The target is a type II secretion system protein from Thermus thermophilus.

Target sequence: MYDPLSDAVSRTEGYLKQVRAKAMATTSAYRVSVNGNRLEAAYAGTCRSPSFTPDPALQMELPQGVSAALTPGGAALCFTSRGLLMLLNGGSYTGEPILTLRDTPGRSKALKLLLGGGVVRQ

Starting binder sequence: MKTKEERIEYLKSKASNADEDELQLVRLAISAVSSSPESDEARQKSYVKALQNILKMLKKGMSFEDVYEKQMERLQKAAQ

In silico complex, binder last:
């Protein structure tokens, strides 16, 4: 039986790798934000830019009934032009960021985001 | 003699008053100390000192991008 939560994990992992690759290929910073059931990418010259330009080619909707959330809440991910990860709006959070995917019954799966730019399934 | 956990707590204390740029550097240092063996006190000390030196360079006006890249390069070499 098809599992939307497992599919969402696979697609999200691929999406993050794709955004990281584009940051390096275009020598740009790429921010990834969670917006309900969508992941959205925007670019700027650096991760410290006050504004980012949306990249409509790097929008991803999660399967129906799956939502995503970052830990810490309110944060965004930013890949540098070298493929390293910075955490934007993370407050005093000192752990590695976690992207949690949750389905309607409340089951969840998580991806840990490494500061070197890698993604590890939990 | 300090433990690995005590060094991590010291680094976390630096995060509570850090601005956004300093937080990125502190996160790198915490990651490096956390991945170090418990018995490798010299490596743990080296990472704490690297953070202290990097924060001084930032305060003296060195570019954040240069400081972040230097720190990551050092940590990647030491972590392998």
């Amino acid at each position: 039986m098809y599992d939307p939560l497992s599919d969402a994990v696979s697609r999200t992992e691929g999406y993050l790798k794709q955004v990281r690759a584009k940051a390096m290929a275009t020598t740009s910073a790429y921010r990834v934000s969670v917006n309900g059931n969508r992941l959205e990418a925007a670019y700027a010259g650096t991760c410290r830019s006050p504004s980012f330009t949306p990249d409509p080619a790097l929008q991803m909707e999660l399967p129906q009934g799956v939502s995503a959330a970052l830990t810490p809440g309110g944060a965004a991910l930013c890949f540098t032009s070298r493929g390293l990860l910075m955490l934007l709006n993370g407050g005093s959070y000192t752990g590695e960021p976690i992207l949690t995917l949750r389905d309607t019954p409340g089951r969840s799966k998580a991806l840990k985001l490494l500061l070197g730019g890698g993604v590890v399934r939990q | 003699m300090k433990t690995k956990e005590e060094r991590i707590e010291y680094l976390k204390s630096k995060a509570s008053n850090a601005d956004e740029d300093e937080l990125q550097l502190v996160r790198l240092a915490i990651s490096a100390v956390s991945s170090s063996p418990e018995s490798d006190e010299a490596r743990q000390k080296s990472y704490v000192k690297a953070l202290q030196n990097i924060l001084k360079m930032l305060k003296k006006g060195m570019s954040f991008e240069d400081v972040y890249e230097k720190q990551m390069e050092r940590l990647q070499k030491a972590a392998q």

All structures and binding changes described here are computed predictions, not measurements.

## Step 1: Positions 24, 57 and 64

The binder takes three substitutions: glutamine 24 to asparagine, methionine 57 to lysine and phenylalanine 64 to isoleucine. Gln24, in helix 2, lies against the target's Met86 and hydrogen bonds to its Leu87 backbone. Phe64, in helix 4, touches the target's Arg48 and Met86, while Met57 makes no lasting contact.

With all three in place, binding is expected to increase greatly, and this variant becomes the parent. Asn24 keeps the hydrogen bond and also nestles against Leu87, Ile64 retains Met86, and Lys57 stays clear. Smaller side chains may let the helices settle closer to the target's strand, though no substitution can be credited alone.

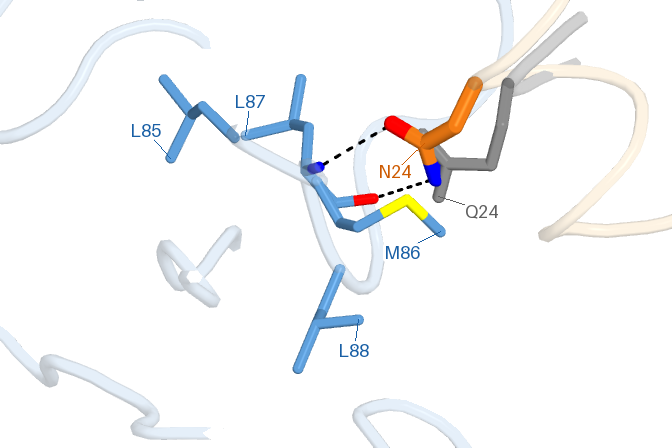
Glutamine 24 to asparagine near target Met86 and Leu87, with the old side chain gray, the new one orange and target residues blue. Here and below, any dashes link polar atoms that lie close in one sampled model; the text follows the consensus of the predictions, so the two can differ.

## Step 2: Positions 12, 69 and 72

Next come lysine 12 to tyrosine, glutamate 69 to alanine and methionine 72 to phenylalanine. Lys12 grazes the target's Thr94, Met72 grazes its Leu84, and Glu69 has no steady partner.

Predicted affinity falls sharply. The variant has no reliable placement on the target, and such faint original contacts do not explain why.

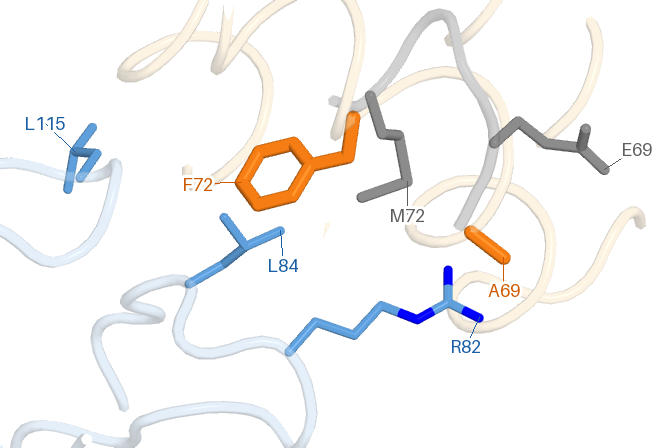
Methionine 72 to phenylalanine and glutamate 69 to alanine, with target Arg82, Leu84 and Leu115.

## Step 3: Positions 20, 76 and 79

This step changes glutamate 20 to methionine, glutamine 76 to asparagine and alanine 79 to threonine. Glu20 rests on the target's Leu88 and hydrogen bonds to its Asn89 backbone. In helix 4, Gln76 hydrogen bonds to the backbone of target Arg82 and Gly116, and Ala79 sits against target Leu115.

The variant is predicted to be far less able to bind, and its docking becomes uncertain. Methionine cannot replace glutamate's hydrogen bond, and asparagine may fall short of glutamine's partners.

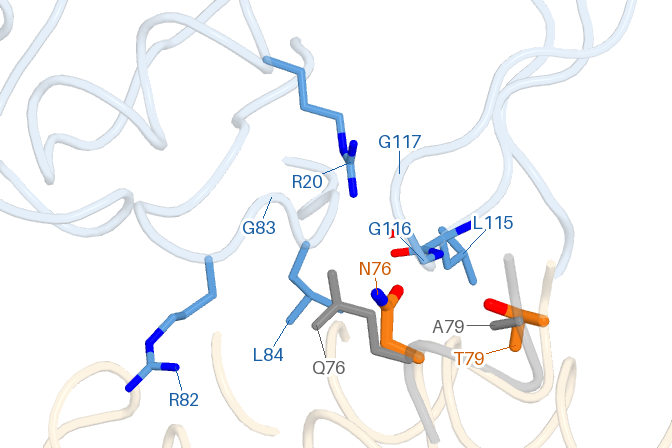
Glutamine 76 to asparagine and alanine 79 to threonine, overlaid on the parent's pose near target Arg82, Leu115 and Gly116.

## Step 4: Positions 20 and 31

Here the substitutions are glutamate 20 to aspartate and serine 31 to alanine. Glu20 meets the target's Leu88 and Asn89, and Ser31 hydrogen bonds to its Glu96.

This binder is a much weaker predicted hit than the parent. It shifts on the target, with Asp20 only brushing Asn89 and Ala31 brushing Leu115, while the binder's Arg27 loses its hydrogen bond to target Gly91. Aspartate keeps the charge but probably lacks the reach.

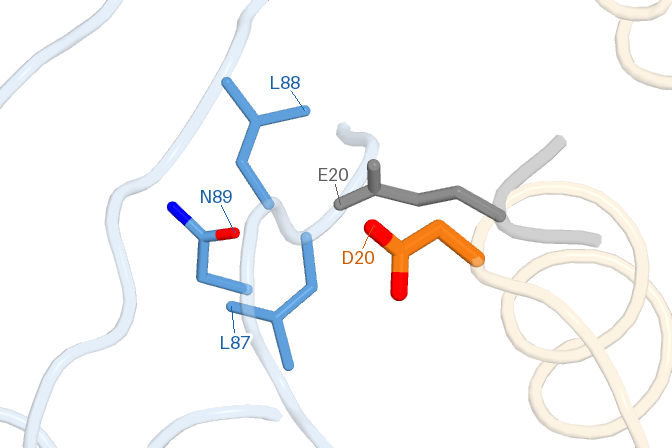
Glutamate 20 to aspartate beside target Leu87, Leu88 and Asn89.

## Step 5: Positions 20, 63 and 76

Glutamate 20 to lysine is joined by serine 63 to aspartate and glutamine 76 to glutamate. Glu20 and Gln76 both hydrogen bond to target backbone, while Ser63 sits in a loop without lasting contacts.

With these included, the binder is expected to underperform the parent badly, and no dependable complex emerges. Lysine reverses the charge at 20, and glutamate at 76 cannot donate hydrogen bonds as glutamine does. Either could matter.

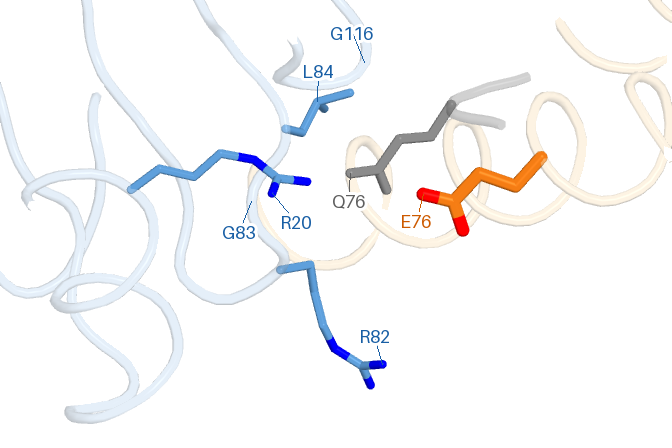
Glutamine 76 to glutamate, overlaid on the parent's pose near target Arg82, Leu84 and Gly116.

## Step 6: Position 27

The only substitution is arginine 27 to glutamine. Arg27 extends from helix 2 along the target's Leu87, Thr94 and Leu115, and hydrogen bonds to the backbone of its Gly91 and Tyr93.

The change appears strongly unfavorable to predicted binding, leaving the binder without a clear position. Arginine's long stem and forked tip likely anchor this target loop in a way the shorter, neutral glutamine cannot.

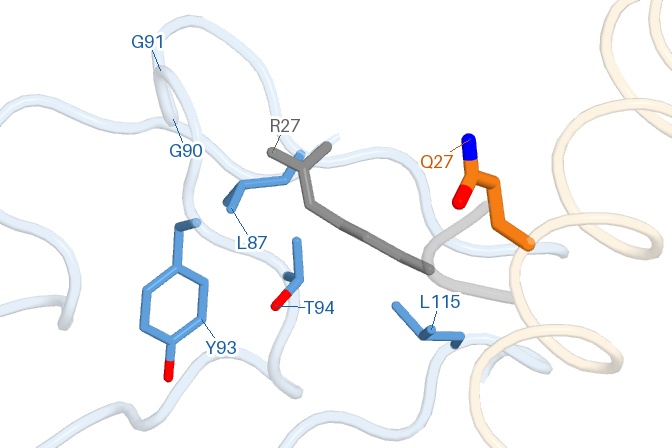
Arginine 27 to glutamine among target Leu87, Gly91, Tyr93 and Thr94.

## Step 7: Positions 20 and 69

Glutamate 20 to aspartate now pairs with glutamate 69 to alanine. Only Glu20 has steady target partners, Leu88 and Asn89.

Binding is expected to decrease greatly, and the arrangement of the complex is unresolved. Shortening residue 20 is the likelier cause, although Ala69 may contribute.

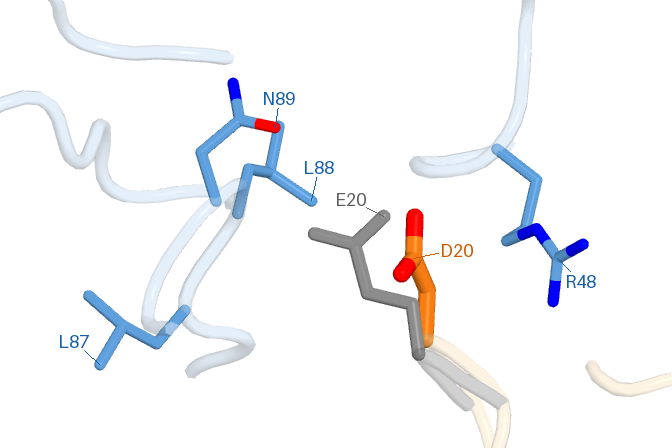
Glutamate 20 to aspartate, overlaid on the parent's pose near target Arg48, Leu88 and Asn89.

## Step 8: Positions 27, 65 and 72

This step makes arginine 27 to lysine, glutamate 65 to aspartate and methionine 72 to aspartate. Arg27 holds the target loop around Gly91, and Met72 skims target Leu84. Glu65 touches the target's Thr46 and Thr80 and hydrogen bonds to its Cys47 backbone.

Modelled affinity drops steeply, with no convincing docked structure. Lysine lacks arginine's broad hydrogen-bonding tip, Asp65 has less reach, and Asp72 puts charge beside a leucine. All are plausible causes.

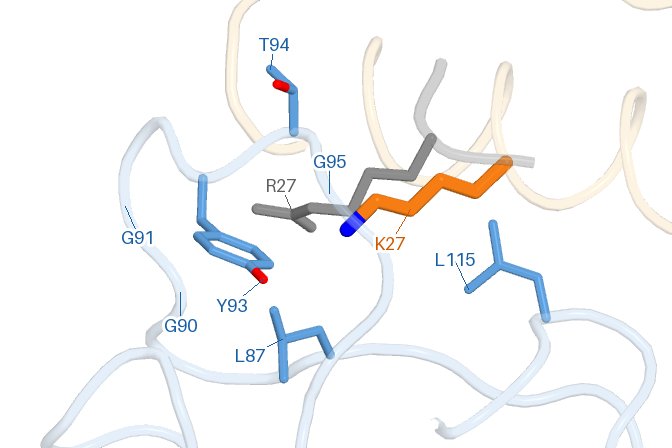
Arginine 27 to lysine among target Leu87, Gly91, Tyr93 and Thr94.

## Step 9: Positions 35 and 72

Serine 35 to arginine accompanies methionine 72 to phenylalanine. Ser35, in helix 2, has no lasting contact, and Met72 only just reaches the target's Leu84.

The pair is predicted to leave the binder much less able to bind. Arg35 gains a salt bridge to target Glu96 and touches Leu114, and Phe72 leans on target Leu84. However, the binder's Asn24 loses its packing against Leu87, and Glu65 its hydrogen bond to Cys47. The new contacts may come at the expense of the central fit.

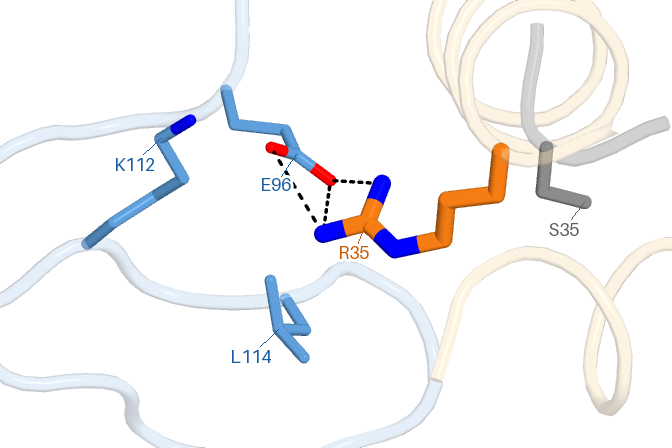
Serine 35 to arginine near target Glu96, Lys112 and Leu114.

## Step 10: Positions 20 and 64

Glutamate 20 to lysine returns with isoleucine 64 to valine. Glu20 contacts the target's Leu88 and Asn89, and Ile64 covers its Met86.

The result is a far weaker predicted hit that cannot be placed reliably. Lysine may be unwelcome near the target's Arg48, and valine offers Met86 less hydrophobic surface.

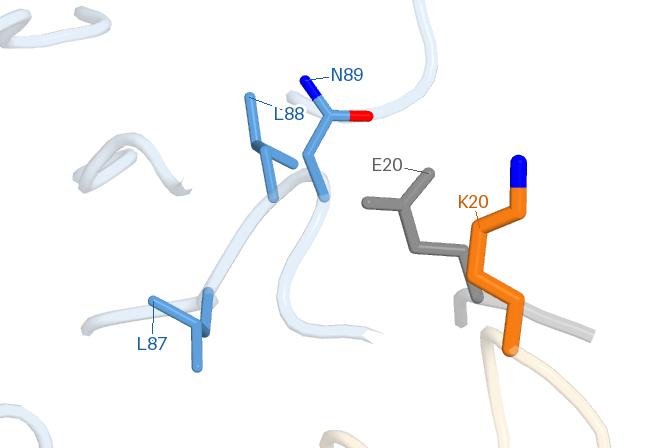
Glutamate 20 to lysine beside target Leu87, Leu88 and Asn89.

## Step 11: Position 31

Serine 31 to alanine is now tried alone, removing the hydroxyl that hydrogen bonds to the target's Glu96.

The binder is expected to outbind the parent, and it becomes the new parent. Ala31 lightly touches target Glu96 and Leu115. Alanine's preference for helices may outweigh the lost hydrogen bond. This also points to Asp20 as the trouble in step 4.

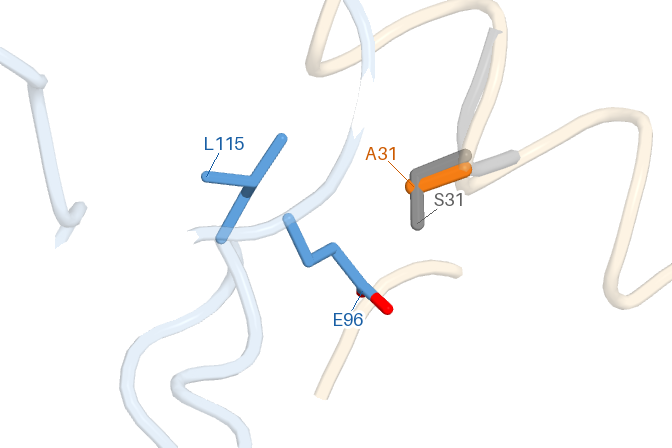
Serine 31 to alanine beside target Glu96 and Leu115.

## Step 12: Positions 5 and 72

Glutamate 5 to lysine is combined with methionine 72 to phenylalanine. Glu5, in helix 1, has no target partner, and Met72 grazes the target's Leu84.

The combination appears favorable to predicted binding, and both substitutions carry forward. Phe72 lies against target Leu84 and Gly116, while Lys5 makes no steady contact. The binder's Tyr68 gains contact with Leu84 and a hydrogen bond to the Leu85 backbone, though Gln76 lets go of Arg82 and Leu84.

The ring plausibly fills this hydrophobic patch better. Still, it is never tested alone, and steps 2 and 9 show that its companions matter.

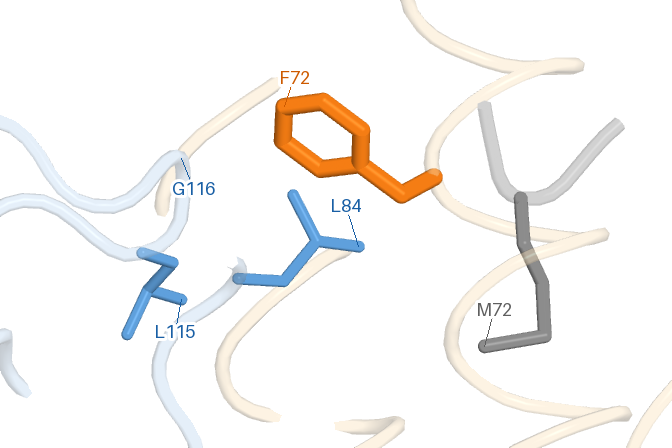
Methionine 72 to phenylalanine near target Leu84, Leu115 and Gly116.

## Step 13: Position 12

Lysine 12 to tyrosine is made by itself. In this parent, Lys12 rests against the target's Thr94.

Binding is expected to decrease greatly, and the binder's placement becomes doubtful. A rigid ring may not fit where flexible lysine does, which could also account for step 2.

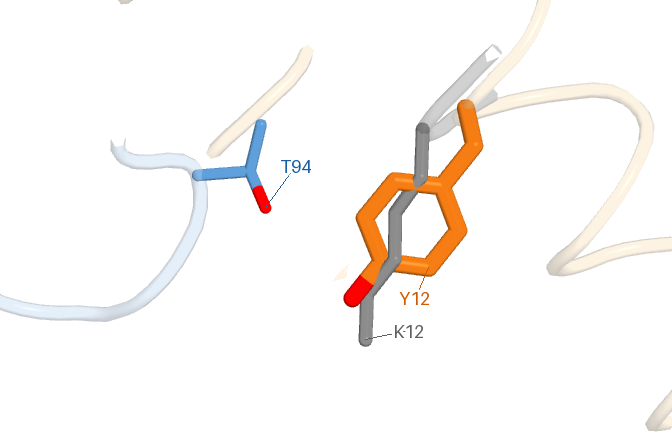
Lysine 12 to tyrosine beside target Thr94.

## Step 14: Position 20

Glutamate 20 to aspartate is tested on its own. Glu20 now lies against the target's Arg48 and forms a salt bridge with it.

Predicted affinity plunges, and no trustworthy complex forms. Since the charge is unchanged, glutamate's extra length, or its better fit to a helix, seems to be what counts.

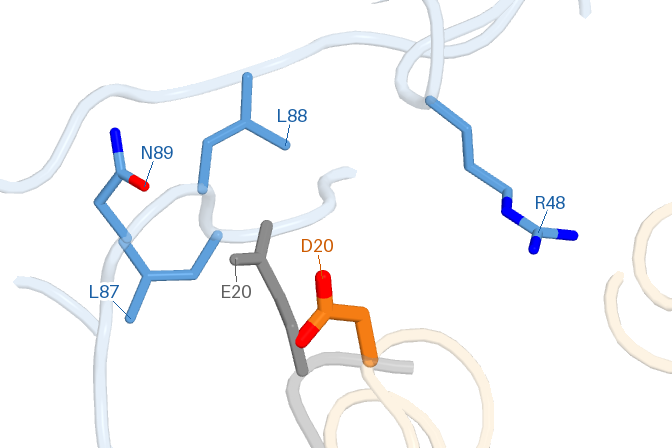
Glutamate 20 to aspartate near target Arg48, Leu88 and Asn89.

## Step 15: Positions 6, 41 and 52

The substitutions are glutamate 6 to aspartate in helix 1, plus glutamate 41 to leucine and glutamine 52 to lysine in helix 3. None of these residues steadily touches the target.

The variant is predicted to be less able to bind. The new side chains also stay off the target, so contacts do not explain the decline.

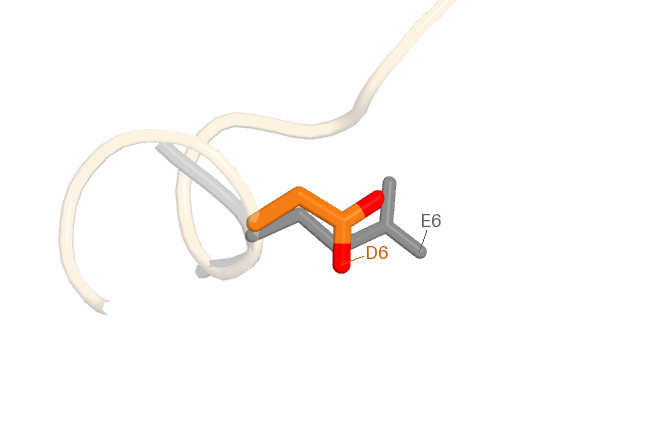
Glutamate 6 to aspartate, with no target residue close enough to draw.

## Step 16: Positions 34 and 35

Serine 34 to glutamate comes with serine 35 to arginine. Neither serine has a lasting target contact.

This binder is a much weaker predicted hit. Glu34 finds no partner, while Arg35 again pairs with target Glu96 but sits near the positively charged Lys112. The binder's Ile64 loses Met86, and Glu65 loses its Cys47 hydrogen bond. As in step 9, a salt bridge at the edge may disturb the center.

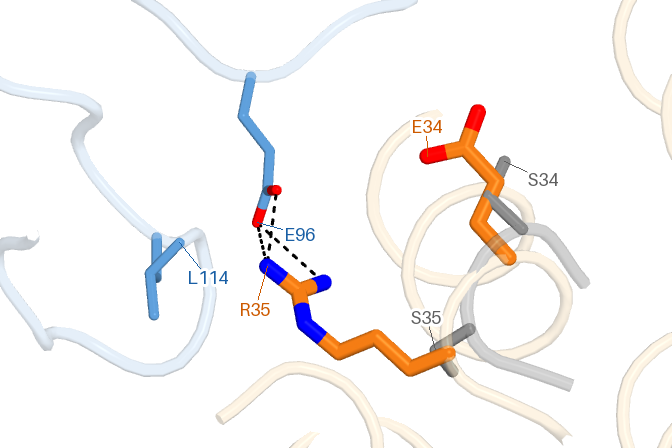
Serine 35 to arginine and serine 34 to glutamate, with target Glu96 and Leu114.

## Step 17: Positions 21, 23 and 72

This step makes aspartate 21 to tyrosine, leucine 23 to threonine and phenylalanine 72 to tryptophan. Asp21 forms a salt bridge with the target's Arg48, Leu23 skims its Gly91 and Ser92, and Phe72 sits against its Leu84 and Gly116.

The binder is expected to fall far behind the parent, with no settled docking position. Tyrosine removes the salt bridge, threonine suits helices poorly, and tryptophan may be too bulky, but their effects cannot be separated.

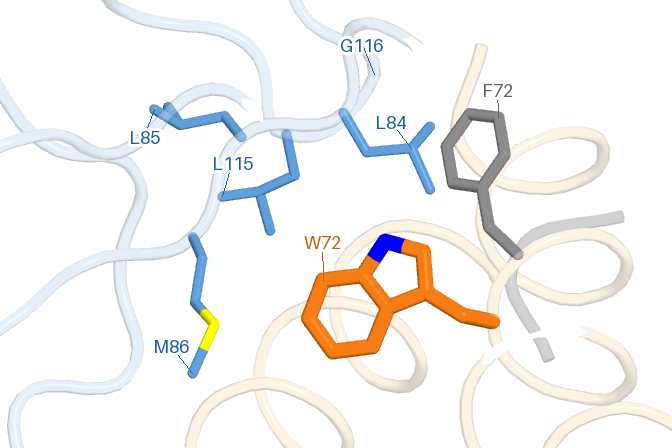
Phenylalanine 72 to tryptophan near target Leu84, Met86, Leu115 and Gly116.

## What this target wants

The best design comes from step 12. It carries Lys5, Asn24, Ala31, Lys57, Ile64 and Phe72, and is predicted to bind far better than the starting binder, with a confidently modelled interface.

Final binder sequence: MKTKKERIEYLKSKASNADEDELNLVRLAIAAVSSSPESDEARQKSYVKALQNILKKLKKGMSIEDVYEKQFERLQKAAQ

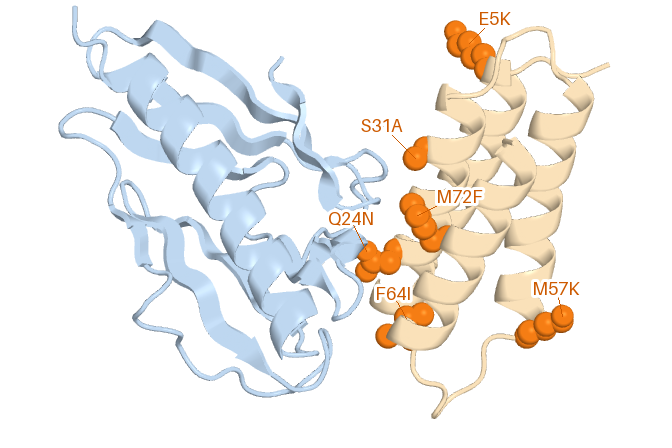
The final complex, with the target pale blue, the binder pale orange and side chains that differ from the start as orange spheres.

The predictions favor helices 2 and 4 gripping the target's strand from Leu84 to Leu88. The binder's Ile64, Tyr68 and Phe72 supply hydrophobic cover, while Asn24 and Tyr68 hydrogen bond to the strand's backbone. On one flank, the binder's Glu20 and Asp21 pair with target Arg48, Glu73 pairs with Arg82, and Glu65 reaches the Cys47 backbone. On the other, the binder's Arg27 holds the Gly91 to Thr94 loop, helped by Lys12 and Ile30 against Thr94.

Single substitutions give the clearest guidance, favoring glutamate at 20, arginine at 27, lysine over tyrosine at 12 and alanine over serine at 31. The predictions argue against shortening those long polar side chains, even when charge is kept. Less certainly, they discourage arginine at 35, where both variants gain a salt bridge yet lose contacts nearer the center.